Client: How does a nanobody grip a site where acidic side chains lie beside tyrosines and a hydrophobic patch of strands?

The target is cystatin-B from Percomorphaceae: MAPKMLPVSFTDPRKPDEEIRNICVQMKPEAEKKTGKDYKVFHALEYRSQVVEGVNYLIKVDIGEKDHCLHLLVYQDLSGKNTLTGVKEAKMDDPLEPFNVNTA

The starting nanobody is: QVQLVESGGGLVQAGGSLRLSCAASGRTSSIKTMGWFRQAPGKEREFVAAISRLGGSTYYADSVKGRFTISRDNAKNTVYLQMNSLKPEDTAVYYCAAARVFVPELAEKLVAYWGQGTQVTVSS

Co-folded model of the target and the binder:
């Protein structure tokens, strides 16, 4: 069950810290399953966060391609459990924006 | 399941410095963010500073940037708030806070555990 999106805006983009890098690593297998691809490179480049009942993260992920990346939508609930709620293939220059999880 | 114990509060003259400590005990492995809030008389409790447990990323309220420094000692499950260049408007009860989520700007509604608070009084 996907969490509800609240009207509160996401923060400006920030550099990942170790917590965000760990979330990215944790989400890699589910992202690969959703895209049908295996990634040799899977590193967080930047993220935005949104306070809900928990935290939503938008994470831009380097997949080892010059012009393309992934955008992940991850929900961390109040107990600290992470769920990959969406994956979007994107161009490297695409802005990191929320996207509809039903189309991802 | 987690207890937070603050120390280091007191009375200090304007322009002075004070260092607060917050020791966490109990089931601390679930904590991802620790920080400080403060509440002055007649005001709402406000965010001061936060630090992530793993990465050590810090975030500060605008009113304290450049004057306060948050730091951590993970071996002791302790965070510190170094308060320099103190002003009378920094007078408040300072509360240690801990969350099970990572969030740079620690929102009060995400706080799972609170300390009892320590008084800081800055005289002119």
């Amino acid at each position: 069950m996907a969490p509800k999106m609240l009207p509160v805006s996401f923060t400006d983009p920030r550099k990942p810290d170790e917590e965000i890098r760990n979330i990215c690593v944790q989400m890699k297998p589910e992202a690969e399953k959703k895209t049908g691809k295996d990634y040799k490179v899977f590193h967080a480049l930047e993220y935005r966060s949104q306070v809900v009942e928990g935290v939503n993260y938008l994470i831009k992920v380097d997949i080892g391609e010059k012009d393309h990346c992934l955008h992940l939508l991850v929900y961390q609930d109040l107990s600290g459990k992470n769920t990959l709620t969406g994956v979007k293939e994107a161009k490297m220059d695409d802005p990191l924006e929320p996207f509809n999880v039903n189309t991802a | 399941q987690v207890q937070l114990v603050e120390s280091g509060g007191g009375l200090v003259q304007a322009g002075g410095s004070l260092r607060l400590s917050c020791a966490a005990s109990g089931r601390t492995s679930s904590i991802k963010t620790m920080g400080w809030f403060r509440q002055a008389p007649g005001k709402e409790r406000e965010f001061v500073a936060a630090i992530s447990r793993l990465g050590g990323s810090t975030y500060y309220a605008d009113s304290v940037k450049g004057r306060f420094t948050i730091s951590r000692d993970n071996a002791k499950n302790t965070v510190y708030l170094q308060m320099n260049s103190l002003k009378p408007e920094d007078t408040a009860v300072y509360y240690c806070a801990a969350a099970r989520v990572f969030v740079p700007e620690l929102a009060e509604k995400l706080v799972a555990y609170w300390g009892q608070g320590t008084q800081v009084t800055v005289s002119s």

Consultant: It has to cover the nonpolar surface while leaving polar groups with partners or water. All structures and outcomes here come from computed models of the interface, not measurements. Numbering is sequential along each chain, with no antibody scheme. Each mutant alters the best binder so far, the template.

Client: Binder L54 in CDR2 touches target E18 and E19. F102 in CDR3 lies against target D17, E19, I20, Y47 and Y57, with backbone hydrogen bonds to Y57 and Q76. Should we expect L54R/F102K to improve the binder?

Consultant: No, expect a steep decline, with no reliable bound arrangement. Burying lysine where a ring sits may be costly, though either substitution could be responsible.

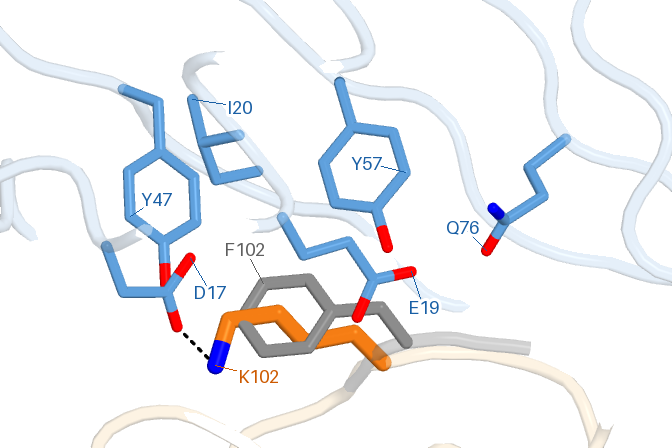
F102K is shown with the old side chain gray, the new one orange, and target D17, E19, I20, Y47, Y57 and Q76 blue. In every panel, a dashed line is a polar contact in that particular model; only those that persist from model to model count as bonds in the text.

Client: Binder R100 rests on target S79. Which way does affinity shift with R100I/F102Y, which keeps a ring beside the target's tyrosines?

Consultant: Sharply downward, by prediction, and the binder's placement becomes uncertain. Tyrosine's hydroxyl may lack room, or the arginine may be missed.

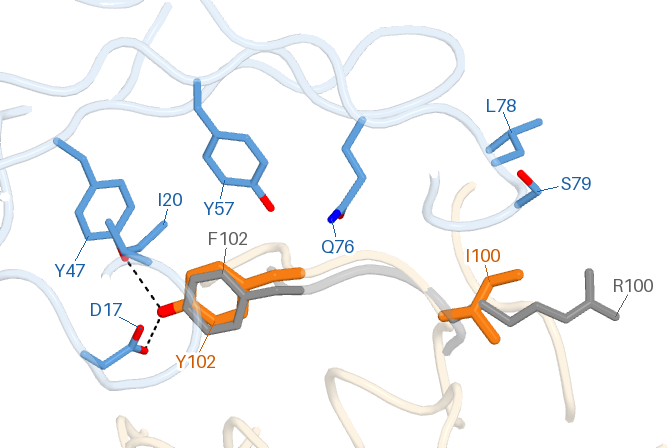
R100I/F102Y is shown with target Y47, Y57, L78 and S79.

Client: Binder R53 has no steady contact, while S57 hydrogen-bonds to target D17. Is binding preserved in R53W/S57W?

Consultant: No, predicted binding is greatly reduced, and no convincing complex emerges. Tryptophan probably cannot reproduce serine's compact bond to the carboxylate.

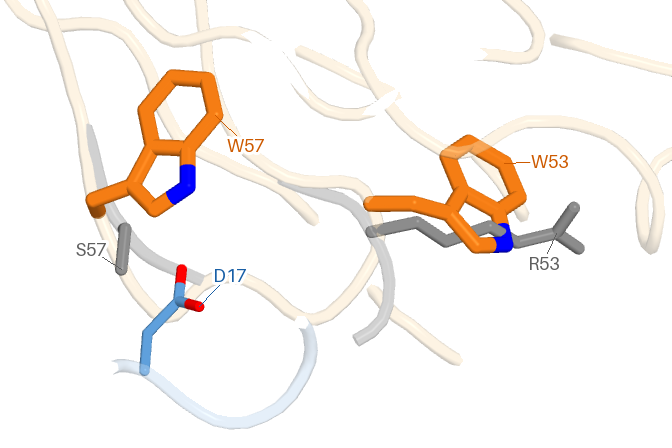
R53W/S57W is shown with target D17.

Client: Binder L54 touches target E18 and E19, V103 grazes target V51 and V55, and P104 meets target R14 and Y47. Should L54N/V103I/P104V be avoided?

Consultant: No, it boosts predicted binding and becomes the template. I103 settles against target S49 and V55, while N54 keeps only E18 and V104 just brushes R14. Fuller packing on the strands may outweigh those losses, but no substitution is isolated.

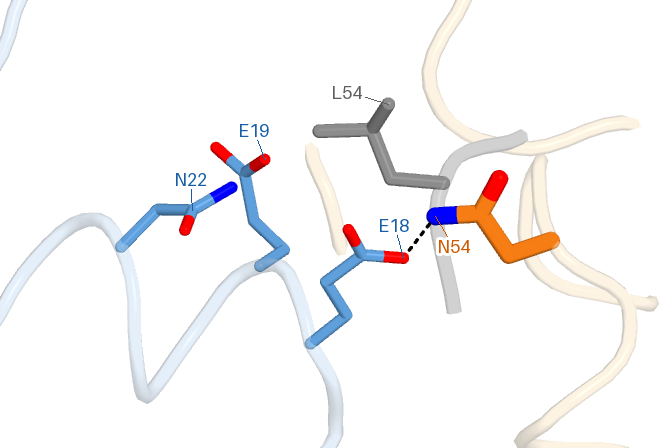
L54N is shown with target E18, E19 and N22.

Client: In this template, E105 forms a salt bridge with target R14, L110 covers target V51 and G54, and F102 keeps its contacts. Would F102I/E105D/L110R improve it?

Consultant: No, expect a large decline and no dependable docking. Losing the ring, shortening the acid and putting charge against valine could each contribute.

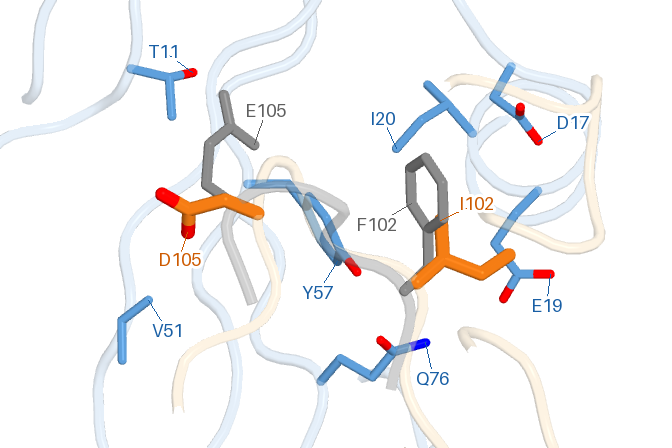
F102I/E105D is overlaid on the template's pose with target T11, I20 and Y57.

Client: Binder V101 nestles against target V55, Q76 and L78, and L110 against target V51 and G54. Which way does V101L/L110I move affinity?

Consultant: Far downward in the model, leaving the binding mode unresolved. Both substitutions stay hydrophobic, which suggests that shape matters: leucine reaches farther than valine, and isoleucine branches nearer the backbone than leucine.

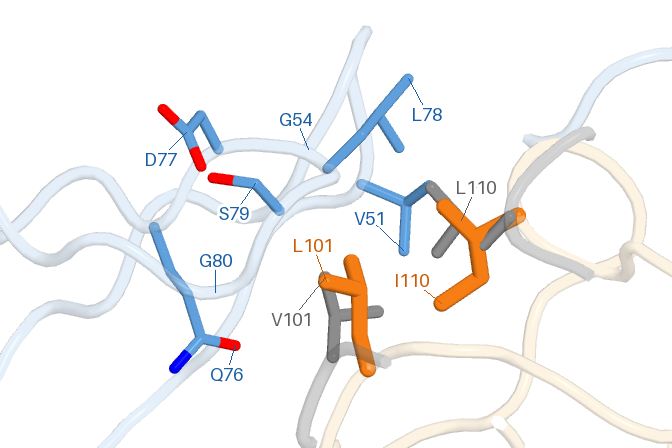
V101L/L110I is shown with target V51, G54, Q76 and L78.

Client: Does binding survive V101L/F102T, which changes both binder neighbours contacting target Q76?

Consultant: No, it is predicted to fall greatly, without a trustworthy complex. Small, polar threonine probably covers little of the surface under the ring.

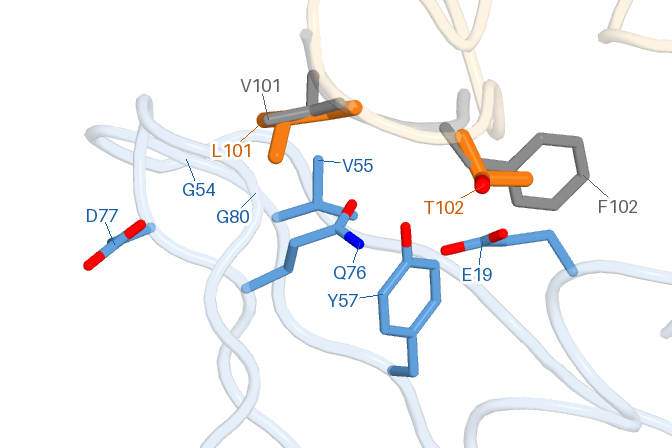
V101L/F102T is overlaid on the template's pose with target V55, Y57 and Q76.

Client: Binder Y59 skims target R14, E105 pairs with that arginine, and F102 meets the target's tyrosines. Should Y59H/F102Y/E105Q be avoided?

Consultant: Yes, predicted binding drops heavily, and the new contacts cannot be assigned. Neutral glutamine cannot form the salt bridge, which may compound a poorly accommodated hydroxyl at 102.

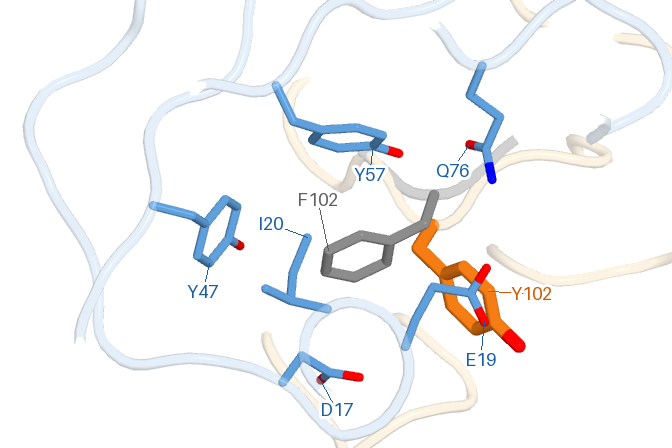
F102Y is overlaid on the template's pose with target I20, Y47 and Y57.

Client: Binder K32 in CDR1 forms a salt bridge with target E19, which F102 also touches. Should we expect a gain from K32Y/F102M?

Consultant: No, expect a major loss, with no clear placement. The charge pair is removed, and flexible methionine may imitate a flat ring poorly.

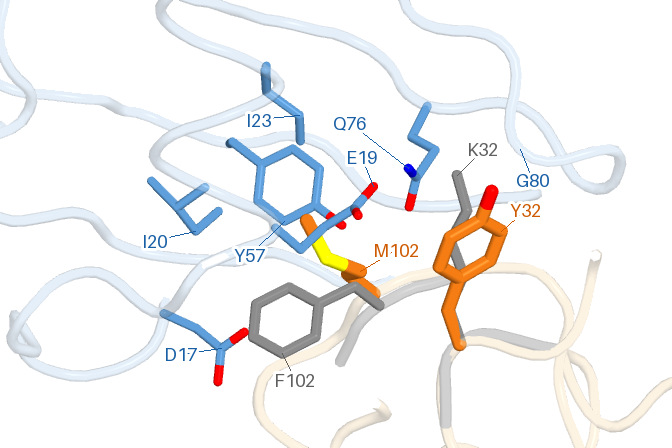
K32Y/F102M is overlaid on the template's pose with target E19, I20 and Y57.

Client: Binder K109 only brushes target V51 and V52, while V101 sits against target V55, Q76 and L78. Where does V101L/K109A send affinity?

Consultant: Steeply downward, by prediction, with the complex in doubt. Since the lysine makes so little contact, suspicion falls on leucine's extra bulk.

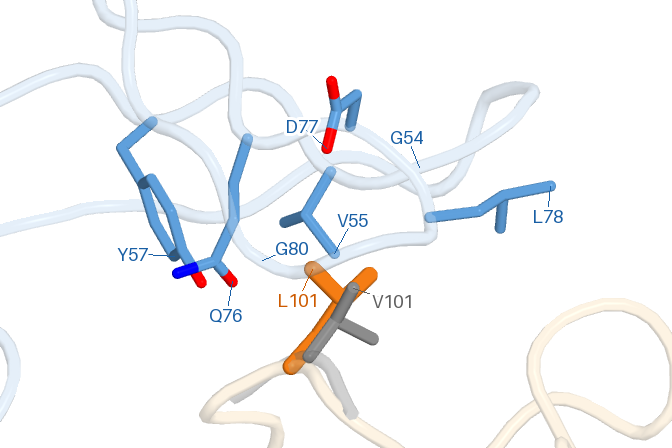
V101L is overlaid on the template's pose with target V55, Q76 and L78.

Client: Binder S57 hydrogen-bonds to target D17, and R100 to the backbone of target L78, a residue V101 also touches. Is binding preserved in S57H/R100Y/V101W?

Consultant: No, modelled binding is much weaker, with no settled orientation. Tryptophan may overfill the valine's space, while the other substitutions endanger hydrogen bonds.

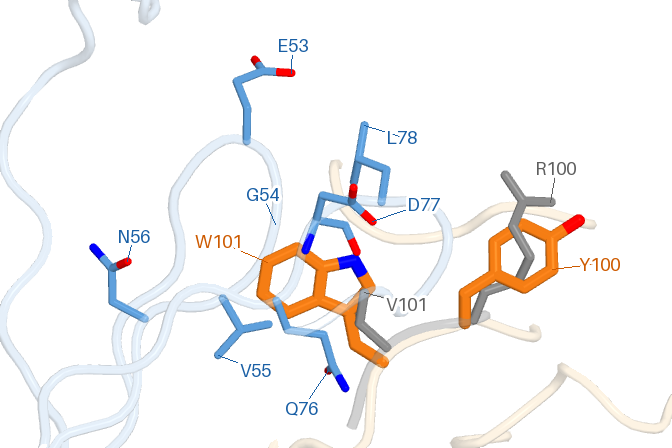
R100Y/V101W is overlaid on the template's pose with target V55, Q76 and L78.

Client: Binder G56 and Y59 lightly contact target D17 and R14 respectively, and F102 lies against target I20 and its neighbours. Should we avoid G56I/Y59R/F102L?

Consultant: Yes, expect a severe drop and no credible fit. Leucine may not fill the ring's place, losing glycine may strain CDR2, and arginine could repel target R14.

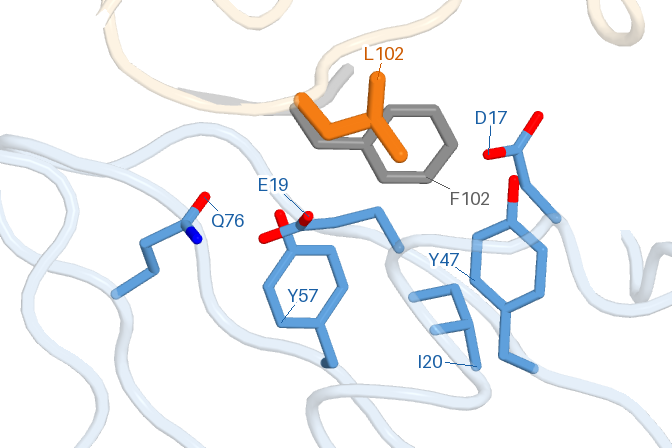
F102L is overlaid on the template's pose with target I20, Y47 and Y57.

Client: Binder V101 and I103 both touch target V55, and I103 also reaches S49. Would introducing V101L/I103T help?

Consultant: No, expect a large decline, with the interface undefined. V101L is the recurring suspect, so this says little about threonine.

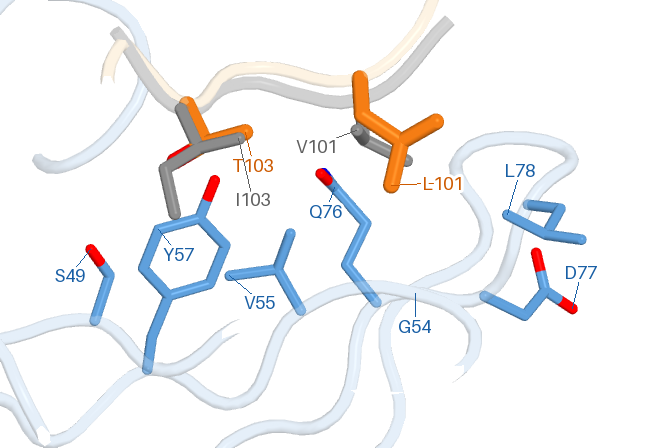
V101L/I103T is shown with target S49, V55, Q76 and L78.

Client: Predict the direction for V101Y/F102Y/E105W, replacing binder residues that meet target L78, Y57 and R14 respectively.

Consultant: Downward; expected affinity plunges, and no arrangement is convincing. Three larger side chains probably crowd the site, and the salt bridge loses its acid.

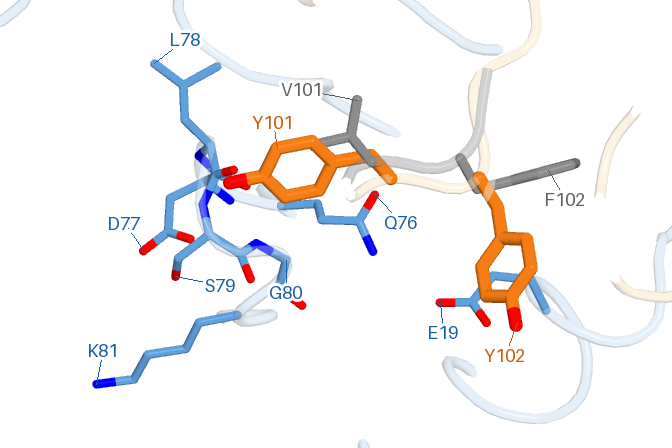
V101Y/F102Y is overlaid on the template's pose with target E19, Q76 and L78.

Client: Binder N54 touches target E18, F102 the target's tyrosines, and I103 target S49 and V55. Does N54L/F102I/I103T preserve binding?

Consultant: No, computed binding is far lower, and the binder cannot be placed reliably. Branched isoleucine plausibly fits badly where the flat ring lies.

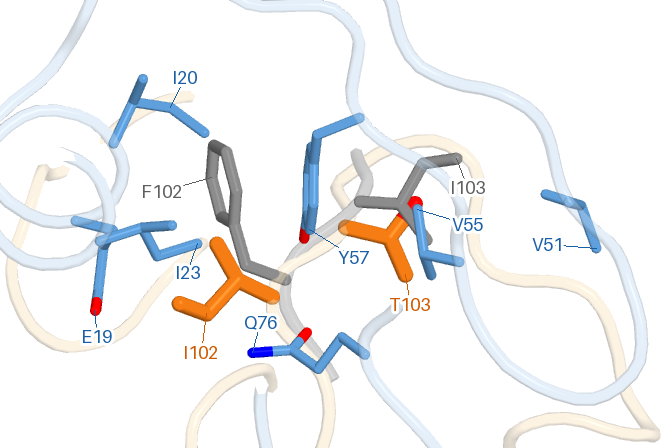
F102I/I103T is shown with target I20, V51, V55 and Y57.

Client: Starting from those same contacts, N54 on target E18 and I103 on target S49 and V55, should N54L/I103D be avoided?

Consultant: No, it greatly boosts predicted binding and becomes the template. The restored L54 touches target E18 and E19, while D103 only grazes target S49, V51 and V55. Elsewhere, binder K32 gains packing against target Q76, and V104 against target R14. Leucine may cover the glutamates' carbon stems better, and CDR3 may settle differently. Aspartate's own contacts do not explain the gain, and neither substitution earns sole credit.

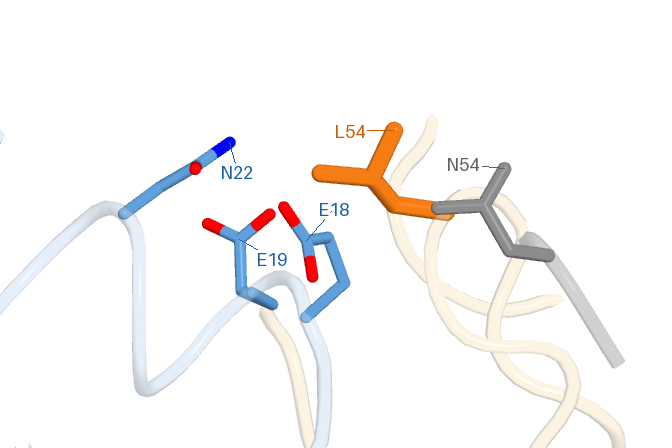
N54L is shown with target E18, E19 and N22.

Client: In this template, S52 hydrogen-bonds to target D17, which F102 also touches. Should S52T/F102Y improve binding?

Consultant: No, expect a sharp decline, with no secure docking. The tyrosine hydroxyl is again suspect, though threonine's methyl could disturb the bond to D17.

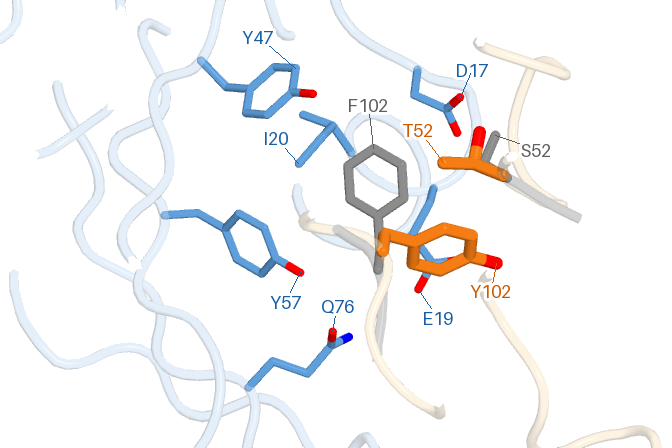
S52T/F102Y is overlaid on the template's pose with target D17, Y47 and Y57.

Client: Binder A107 and K109 lean on target V51, and F102 on the target's tyrosines. Which way does F102Y/A107V/K109R shift affinity?

Consultant: Strongly downward in the prediction, leaving the contacts unknown. Crowding around target V51 could add to any cost of F102Y.

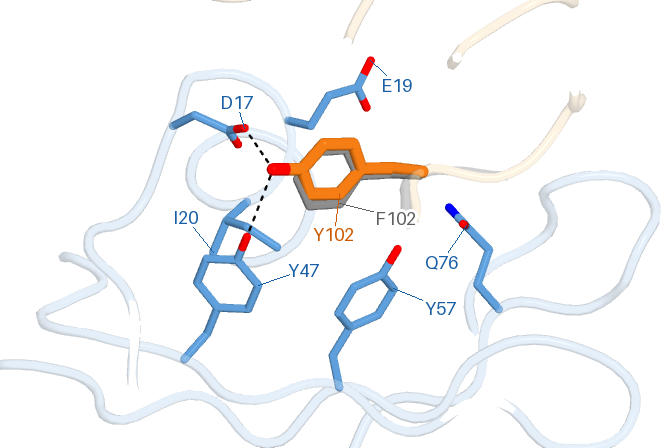
F102Y is shown with target I20, Y47, Y57 and Q76.

Client: Binder R53 lacks a steady partner, V101 meets target V55, Q76 and L78, and D103 skims the target's strands. Is binding preserved in R53W/V101L/D103V?

Consultant: No, predicted binding is greatly reduced, with no believable complex. The starting design accommodates valine at 103, so V101L is a likelier cause, although R53W and the loss of aspartate may contribute.

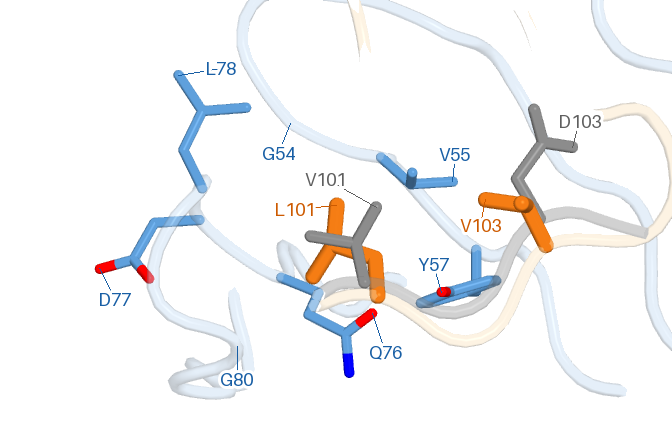
V101L/D103V is overlaid on the template's pose with target V55, Q76 and L78.

Client: Which design comes out best overall?

Consultant: The template produced by N54L/I103D, which has a confidently modelled interface and is predicted to bind far better than the start. With L54 restored, its net substitutions are just V103D/P104V.

Its sequence is: QVQLVESGGGLVQAGGSLRLSCAASGRTSSIKTMGWFRQAPGKEREFVAAISRLGGSTYYADSVKGRFTISRDNAKNTVYLQMNSLKPEDTAVYYCAAARVFDVELAEKLVAYWGQGTQVTVSS

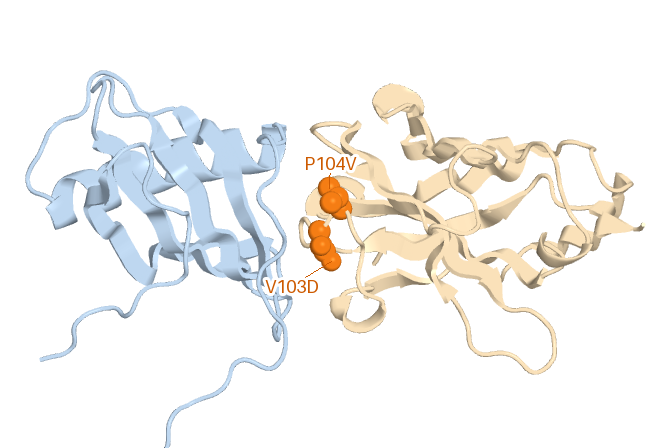
The whole final complex shows the target pale blue, the binder pale orange, and the V103D/P104V side chains as orange spheres.

Client: What does this target want from a binder?

Consultant: The predictions favor a closely fitted CDR3 core: compact valine at 101 against target V55, Q76 and L78, and phenylalanine at 102 against target I20, Y47 and Y57. Binder A107, K109 and L110 cover target V51, while L54 lies along target E18 and E19.

Around that core they favor matched polar partners: small S52 and S57 and the G55 backbone hydrogen-bonding to target D17, positive K32 facing target E19, and negative E105 facing target R14. The room for improvement appears at binder 103 and 104, where aspartate and valine are favored as a pair.

They argue against enlarging V101, replacing F102 even with tyrosine, or putting bulky groups beside target D17. Every mutant altering 101 or 102 is predicted to bind far worse, though each carries more than one substitution, so that advice rests on a repeated pattern.